# Side-chain swaps in a minibinder against king cobra phospholipase A2

The target is acidic phospholipase A2 from Ophiophagus hannah.

Target sequence: NLLQFNYMIQCTIPGSRPFLDYMDYGCYCGTGVAGHPVDELDRCCQTHDLCYSKAEEQPKCSSLLNSPLMKKYSYTCSGGTLTCNDDNDECGAFICNCDRAARICFAGAPYNKENKELDIATRCQ

Starting binder sequence: DLLGVIRFATKIIRRRGARKGESPEEVAEQIRMIIRVYVSDALEHAGRSNPQLNTDLEERYLRAVQ

The two are predicted to dock like this:
Amino acid sequence: NLLQFNYMIQCTIPGSRPFLDYMDYGCYCGTGVAGHPVDELDRCCQTHDLCYSKAEEQPKCSSLLNSPLMKKYSYTCSGGTLTCNDDNDECGAFICNCDRAARICFAGAPYNKENKELDIATRCQ
Amino acid sequence: DLLGVIRFATKIIRRRGARKGESPEEVAEQIRMIIRVYVSDALEHAGRSNPQLNTDLEERYLRAVQ
Repeated sequence: NLLQFNYMIQCTIPGSRPFLDYMDYGCYCGTGVAGHPVDELDRCCQTHDLCYSKAEEQPKCSSLLNSPLMKKYSYTCSGGTLTCNDDNDECGAFICNCDRAARICFAGAPYNKENKELDIATRCQ
Repeated sequence: DLLGVIRFATKIIRRRGARKGESPEEVAEQIRMIIRVYVSDALEHAGRSNPQLNTDLEERYLRAVQ
């Protein structure tokens, strides 16, 4: 779920503030769902959004309780290593790997302050 | 922080409910459910889980997002 994603980011980017720094950025990091991604970090978020959409297309993952928003999955973050554990069910494994991939993507992408709180209505068409 | 995550999740639930034509009561119940789950997970992550503390924080966060 999103709280676990927040912990996943904090574990591997020390001092980060995931919901201050990454949840209103570009066209795809947060609530935006349209337009051309404005930079590499925004492309990470676009990929993550598509990954969640794929999870929700599976009938057993489309309910709120099994959705990326709420599904509690099993993961370990230790010594800088992020693992989606083998005791996940199918939905948990899928969502955990979406989050793990996004976290790795975030770590490699430059953070451009000018793209924080982007005007989605005018810039994401 | 936990409040920031809850506020964001609440926005998603409200938008999803509007798209699906859900009633205000259905949306309110989903918000209570997400807060219960996130408070429980946050306290477990911190090693401080107990039923009374969970209930107290659930009520606080429910008020904060209304």

Nothing here is measured in a lab: the structures are computed, and each effect is judged by how a prediction model scores the interface.

## The target's N-terminal helix

The first design makes the binder swaps Leu2Ile, Arg16Asn and Tyr38Arg, and is predicted to bind far worse than the start, which remains the working design. Originally, binder Leu2 rests on target Leu3, Arg16 grazes the surface, and Tyr38 lies against target Asn1 and Leu3 while hydrogen bonding to the target's Leu69 backbone. The variant has no reliable pose. A charge replacing that ring may be costly, but no swap is isolated.

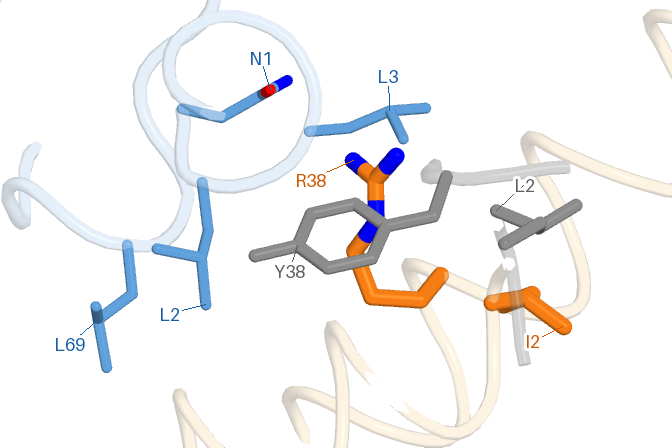
Tyr38Arg and Leu2Ile near target Asn1, Leu2, Leu3 and Leu69, with old side chains gray, new ones orange and target residues blue. Dashes in these pictures mark polar contacts in a single prediction; only those that persist from model to model count as bonds in the text.

His45Phe leaves predicted binding about the same and is not kept. Either ring lies against target Tyr7, which suggests that this contact does not need histidine's polar nitrogens.

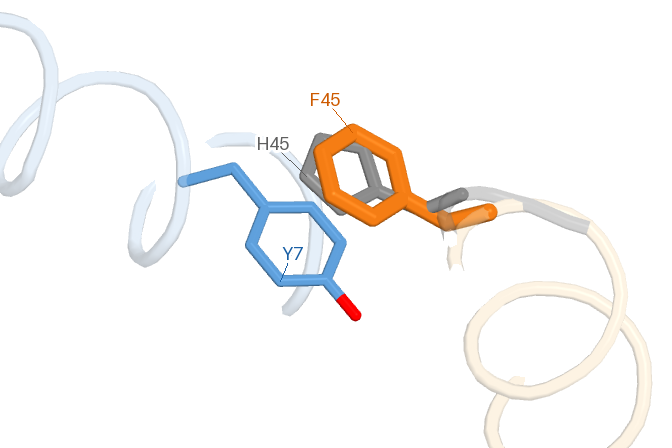
His45Phe beside target Tyr7.

## Around target Leu69 and Met70

Val37Ile brings a predicted gain and enters the working design. Both side chains touch target Met70, and isoleucine's extra carbon may fill the space beside it more snugly. Elsewhere, binder Arg16 gains a salt bridge to target Glu56, Met33 reaches target Leu64, and Tyr38 hydrogen bonds to the target's Leu2 backbone, while Ile13 leaves target Leu69. The first two contacts also appear with His45Phe, so they probably do not explain the gain alone.

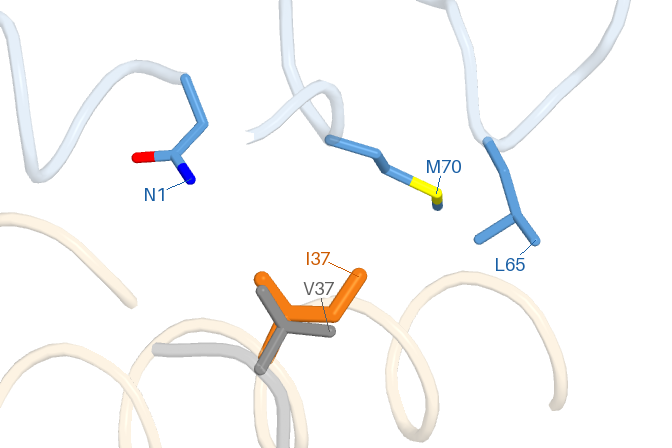
Val37Ile with target Asn1, Leu65 and Met70.

Ile12Val, Ile34Ala and Ile37Val together are level with the working design by the score, and are set aside. The isoleucines cover target Leu69 and Met70 between them, whereas their smaller replacements only skim the target. Binder Tyr38 trades its hydrogen bond to target Leu2 for a packing contact. The patch seems to tolerate smaller nonpolar groups, though the contacts do not explain why undoing Val37Ile costs nothing apparent here.

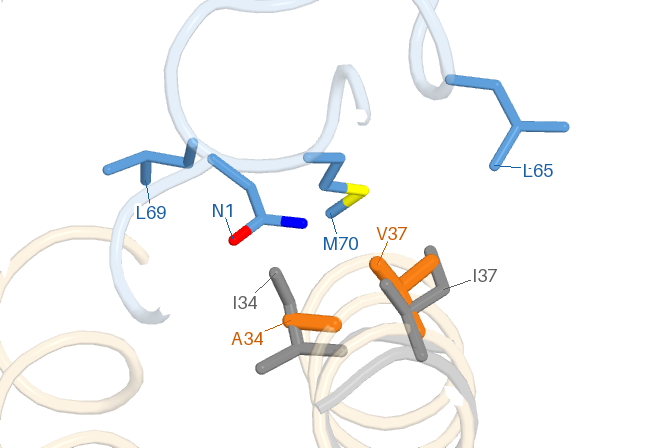
Ile37Val and Ile34Ala with target Asn1, Leu65, Leu69 and Met70.

At the same positions, Ile12Glu, Ile34Tyr and Ile37Glu give a large predicted loss, so the isoleucines stay. Their contacts with target Leu69 and Met70 give way to a complex that cannot be modelled with confidence. Burying carboxylates against these greasy residues would strip away water without supplying a countercharge, and the tyrosine may add crowding.

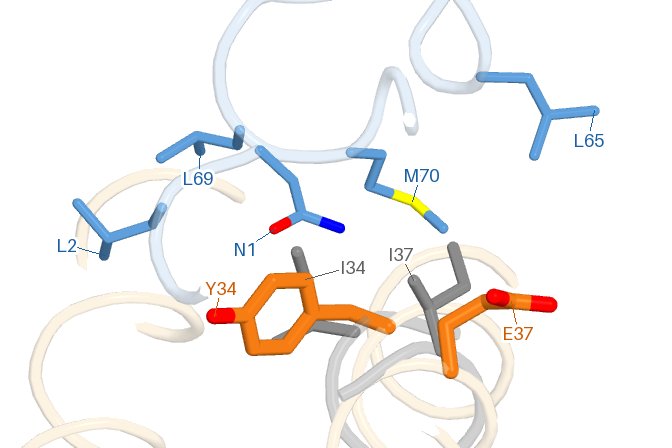
Ile34Tyr and Ile37Glu with target Asn1, Leu2, Leu65, Leu69 and Met70.

The design with Phe8Tyr, Ile12Trp and Gln30Trp is far inferior by the score and is dropped. Binder residue 8 still meets target Leu2, Met23 and Gly30, residue 12 still meets target Leu69, and residue 30 adds target Met70 to its contact with Leu64. These contacts do not account for the loss. A poorly accommodated hydroxyl or the bulk of the tryptophans could be responsible.

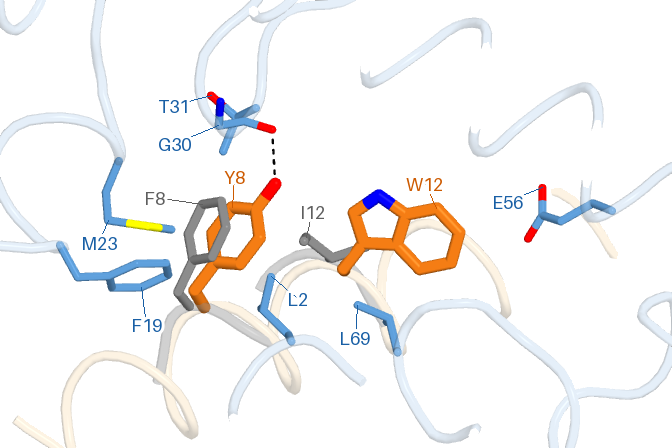
Phe8Tyr and Ile12Trp with target Leu2, Phe19, Met23, Gly30, Thr31, Glu56 and Leu69.

## The flanks at target Tyr7, Glu56 and Lys72

With Ala42Leu the binder is predicted to bind worse, and alanine is retained. Both residues only brush target Leu3 and Tyr7, so the added nonpolar bulk finds no firm contact. The contacts leave the cause of the loss unclear.

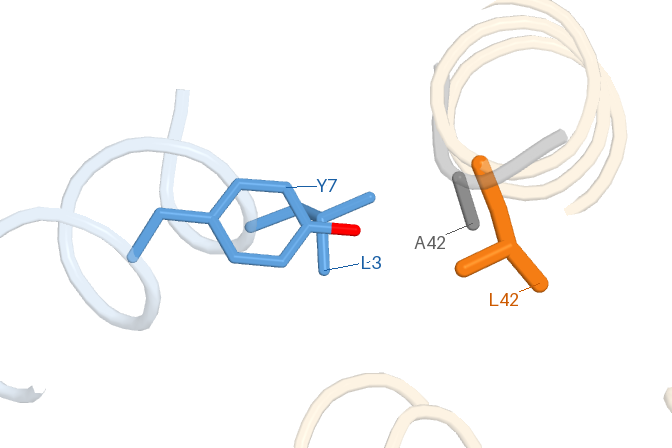
Ala42Leu near target Leu3 and Tyr7.

Arg16Val makes no appreciable difference to predicted binding and is not adopted. The arginine's salt bridge to target Glu56 disappears, and valine finds no lasting partner. The ion pair probably contributes little, as is common where water competes for both charges.

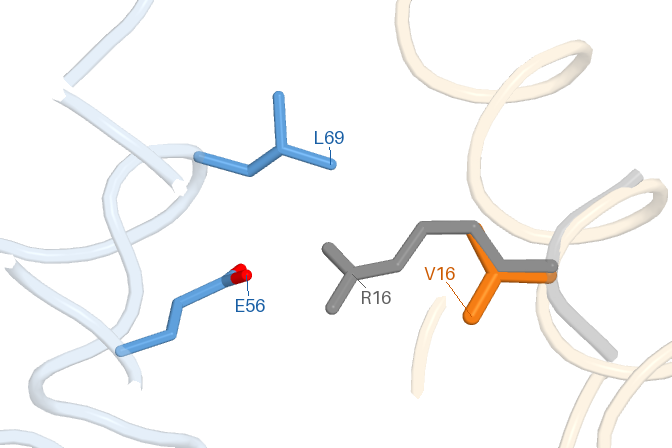
Arg16Val with target Glu56 and Leu69.

Asp41Ile is predicted to bind better and is carried forward. On the binder's second helix, the aspartate hydrogen bonds to target Asn1 and forms a salt bridge with target Lys72. Isoleucine gives up both bonds, but stays against the lysine and adds contacts with target Leu3 and Gln4. Covering the leucine and the carbon stems of its polar neighbours seems to be worth more than polar bonds that require a carboxylate to shed water.

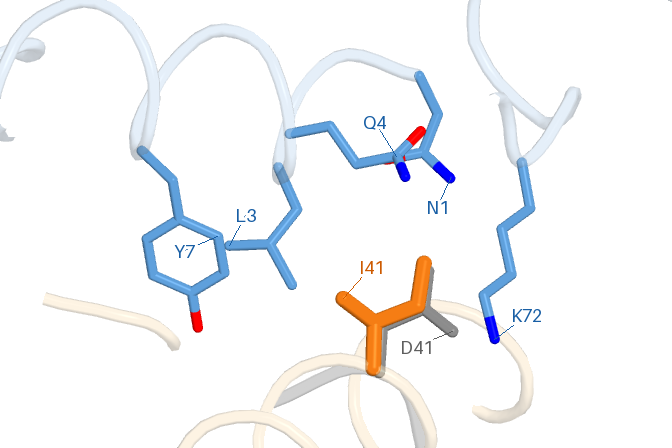
Asp41Ile with target Asn1, Leu3, Gln4, Tyr7 and Lys72.

## The central faces of the binder's helices

Combining Leu2Phe, Phe8Trp and Glu44Trp produces a large predicted loss, and none is kept. Binder residue 2 still touches target Leu3, but residue 44 loses its salt bridge to target Lys72 with nothing steady in return. Trp8 keeps the phenylalanine's partners and also reaches target Phe5 and Cys29.

The whole binder shifts, bringing its Lys11 into hydrogen bonds with the backbone of target Tyr28 and Gly30. Meanwhile binder Val5, Arg16 and Gln30 part from target Leu3, Glu56 and Leu64, respectively. The larger rings may win local contacts at the expense of the overall fit.

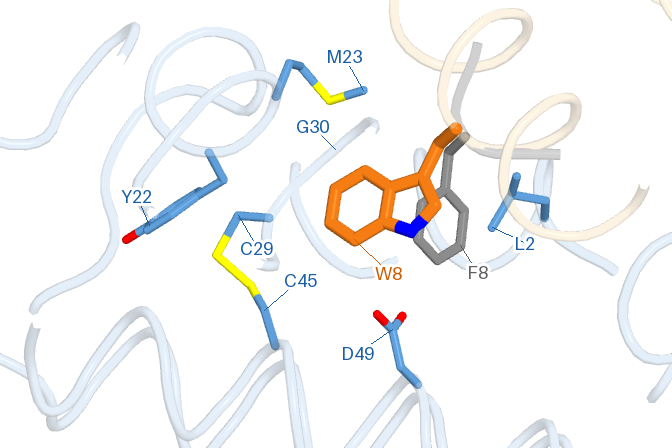
Phe8Trp, with the old binder laid onto the new pose, among target Leu2, Tyr22, Met23, Cys29, Gly30, Cys45 and Asp49.

A design carrying Gln30Arg, Tyr38Leu and His45Asp is predicted to bind far worse and is discarded. In the working design, Gln30 touches target Leu64 and Met70, His45 touches target Tyr7, and Tyr38 hydrogen bonds to the backbone of target Leu2 and Leu69. No dependable pose emerges after the swaps. Leucine's side chain cannot make those bonds, and both designs lacking Tyr38 fare badly, which implicates the tyrosine without proving its role.

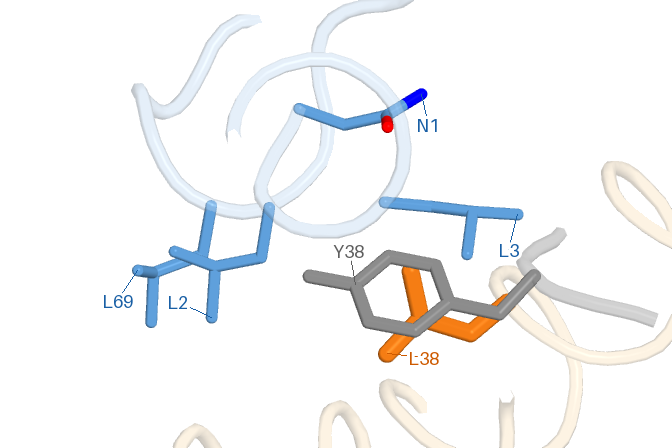
Tyr38Leu with target Asn1, Leu2, Leu3 and Leu69.

Ile34Asn, Ile37Ser and Ile41Gln are together inferior by the score, leaving the working design unchanged. Asn34 keeps target Met70 but loses Leu69, and Ser37 has no stable partner. Gln41 stays against target Lys72 and hydrogen bonds to target Asn1, but lets go of Leu3 and Gln4. The recovered bond apparently cannot repay the nonpolar packing lost along this helix.

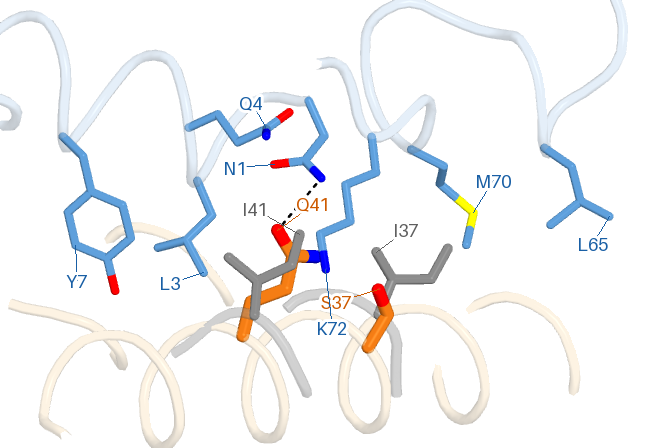
Ile41Gln and Ile37Ser with target Asn1, Leu3, Gln4, Tyr7, Leu65, Met70 and Lys72.

Phe8Asn, Ala9Phe and Ile41Leu cause a large predicted loss and are not retained. The variant cannot be placed reliably, so only the old contacts offer clues. Asparagine removes the ring that covers target Leu2, Met23 and Gly30, while phenylalanine adds bulk where alanine just reaches target Leu2 and Leu69. The swap at 41, facing target Leu3, Gln4 and Lys72, is chemically the mildest, but its own effect is unknown.

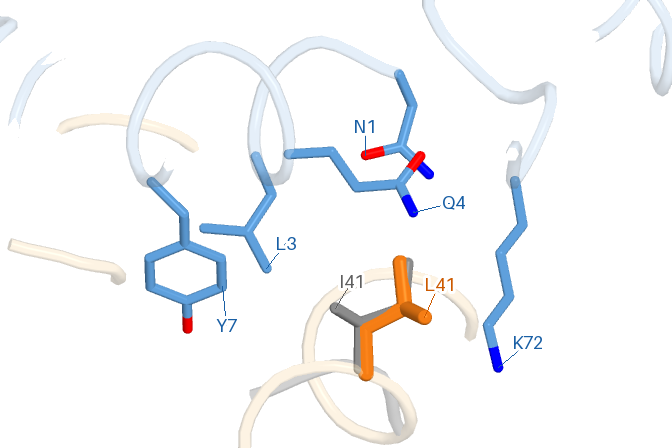
Ile41Leu, with the variant laid onto the earlier design's pose, near target Asn1, Leu3, Gln4, Tyr7 and Lys72.

Val5Lys alone is predicted to bind far worse, so valine stays. From the binder's first helix, valine nestles among target Leu3, Asn6 and Phe19; with lysine, no trustworthy pose remains. The likely reason is that a long, charged side chain finds neither room nor an acidic partner in this largely nonpolar niche.

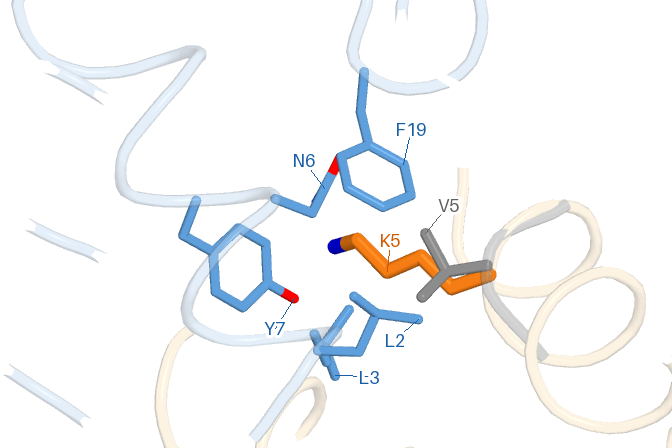
Val5Lys, with the variant laid onto the earlier design's pose, near target Leu2, Leu3, Asn6, Tyr7 and Phe19.

## The edges at target Thr31 and Leu64

Lys11Met is neutral by the score and is left out. Lysine has no consistent partner in the working design, whereas methionine leans on target Thr31. A contact with this small loop residue may bury too little surface to matter.

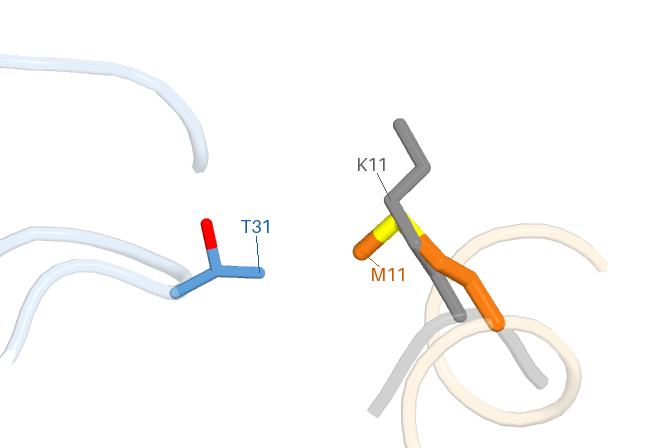
Lys11Met beside target Thr31.

Predicted binding is essentially unchanged by Gln30Val, and glutamine remains. Valine keeps target Leu64 but no longer reaches Met70, and binder Tyr38 loses its hydrogen bond to the target's Leu2 backbone. Neither lost contact appears essential.

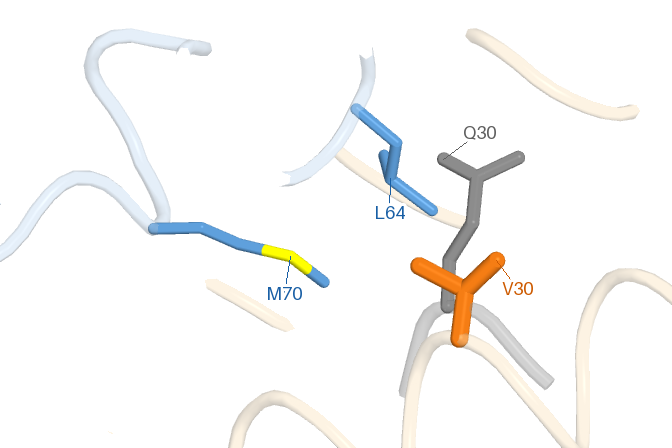
Gln30Val with target Leu64 and Met70.

Met33Leu, Ile34Leu and His45Arg together are superior by the score and join the working design. Leu33 keeps methionine's contacts with target Leu64, Leu65 and Met70, Leu34 holds target Met70 but releases Leu69, and Arg45 lies on target Tyr7 as histidine does. Binder Phe8 regains target Phe19, while Gln30 leaves target Met70. The leucines may match the nonpolar patch better, and arginine can pair favorably with an aromatic ring, but no single swap can take the credit.

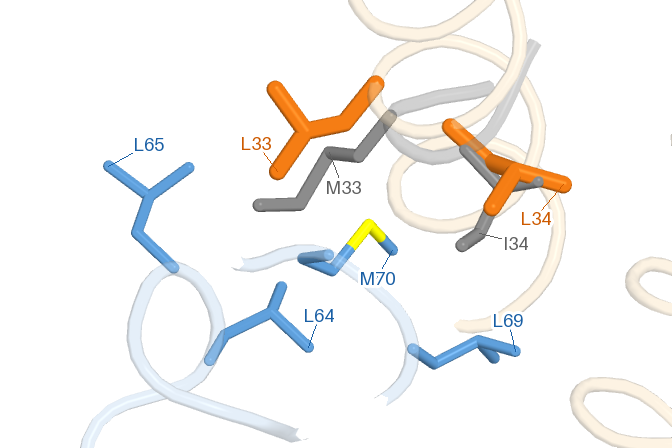
Met33Leu and Ile34Leu with target Leu64, Leu65, Leu69 and Met70.

## The whole interface

The best design overall carries Met33Leu, Ile34Leu, Val37Ile, Asp41Ile and His45Arg, and is predicted to bind far better than the start.

Final binder sequence: DLLGVIRFATKIIRRRGARKGESPEEVAEQIRLLIRIYVSIALERAGRSNPQLNTDLEERYLRAVQ

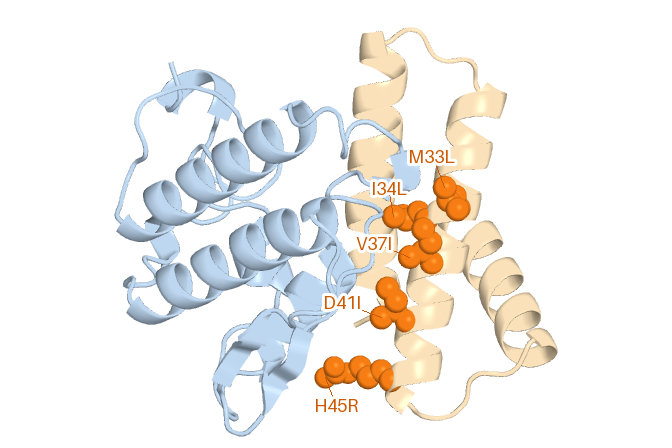
The final complex, with the target pale blue, the binder pale orange and side chains that differ from the start as orange spheres.

The predictions favor a mostly nonpolar face spread over two binder helices. On the first, they favor a compact hydrophobic residue at 5, against target Leu3 and Phe19, and phenylalanine at 8, against target Leu2 and Met23. On the second, they favor aliphatic side chains at 33, 34 and 37 around target Met70, tyrosine at 38 to reach the target backbone, and isoleucine over aspartate at 41. Single swaps support the choices at 5, 37 and 41; the rest are inferred from combinations.

Binder positions 11, 16, 30 and 45 each tolerate a change of character. The predictions argue against lysine at 5, leucine at 42, charged or polar groups clustered over target Leu69 and Met70, and several enlarged aromatic side chains at once, even when they add contacts.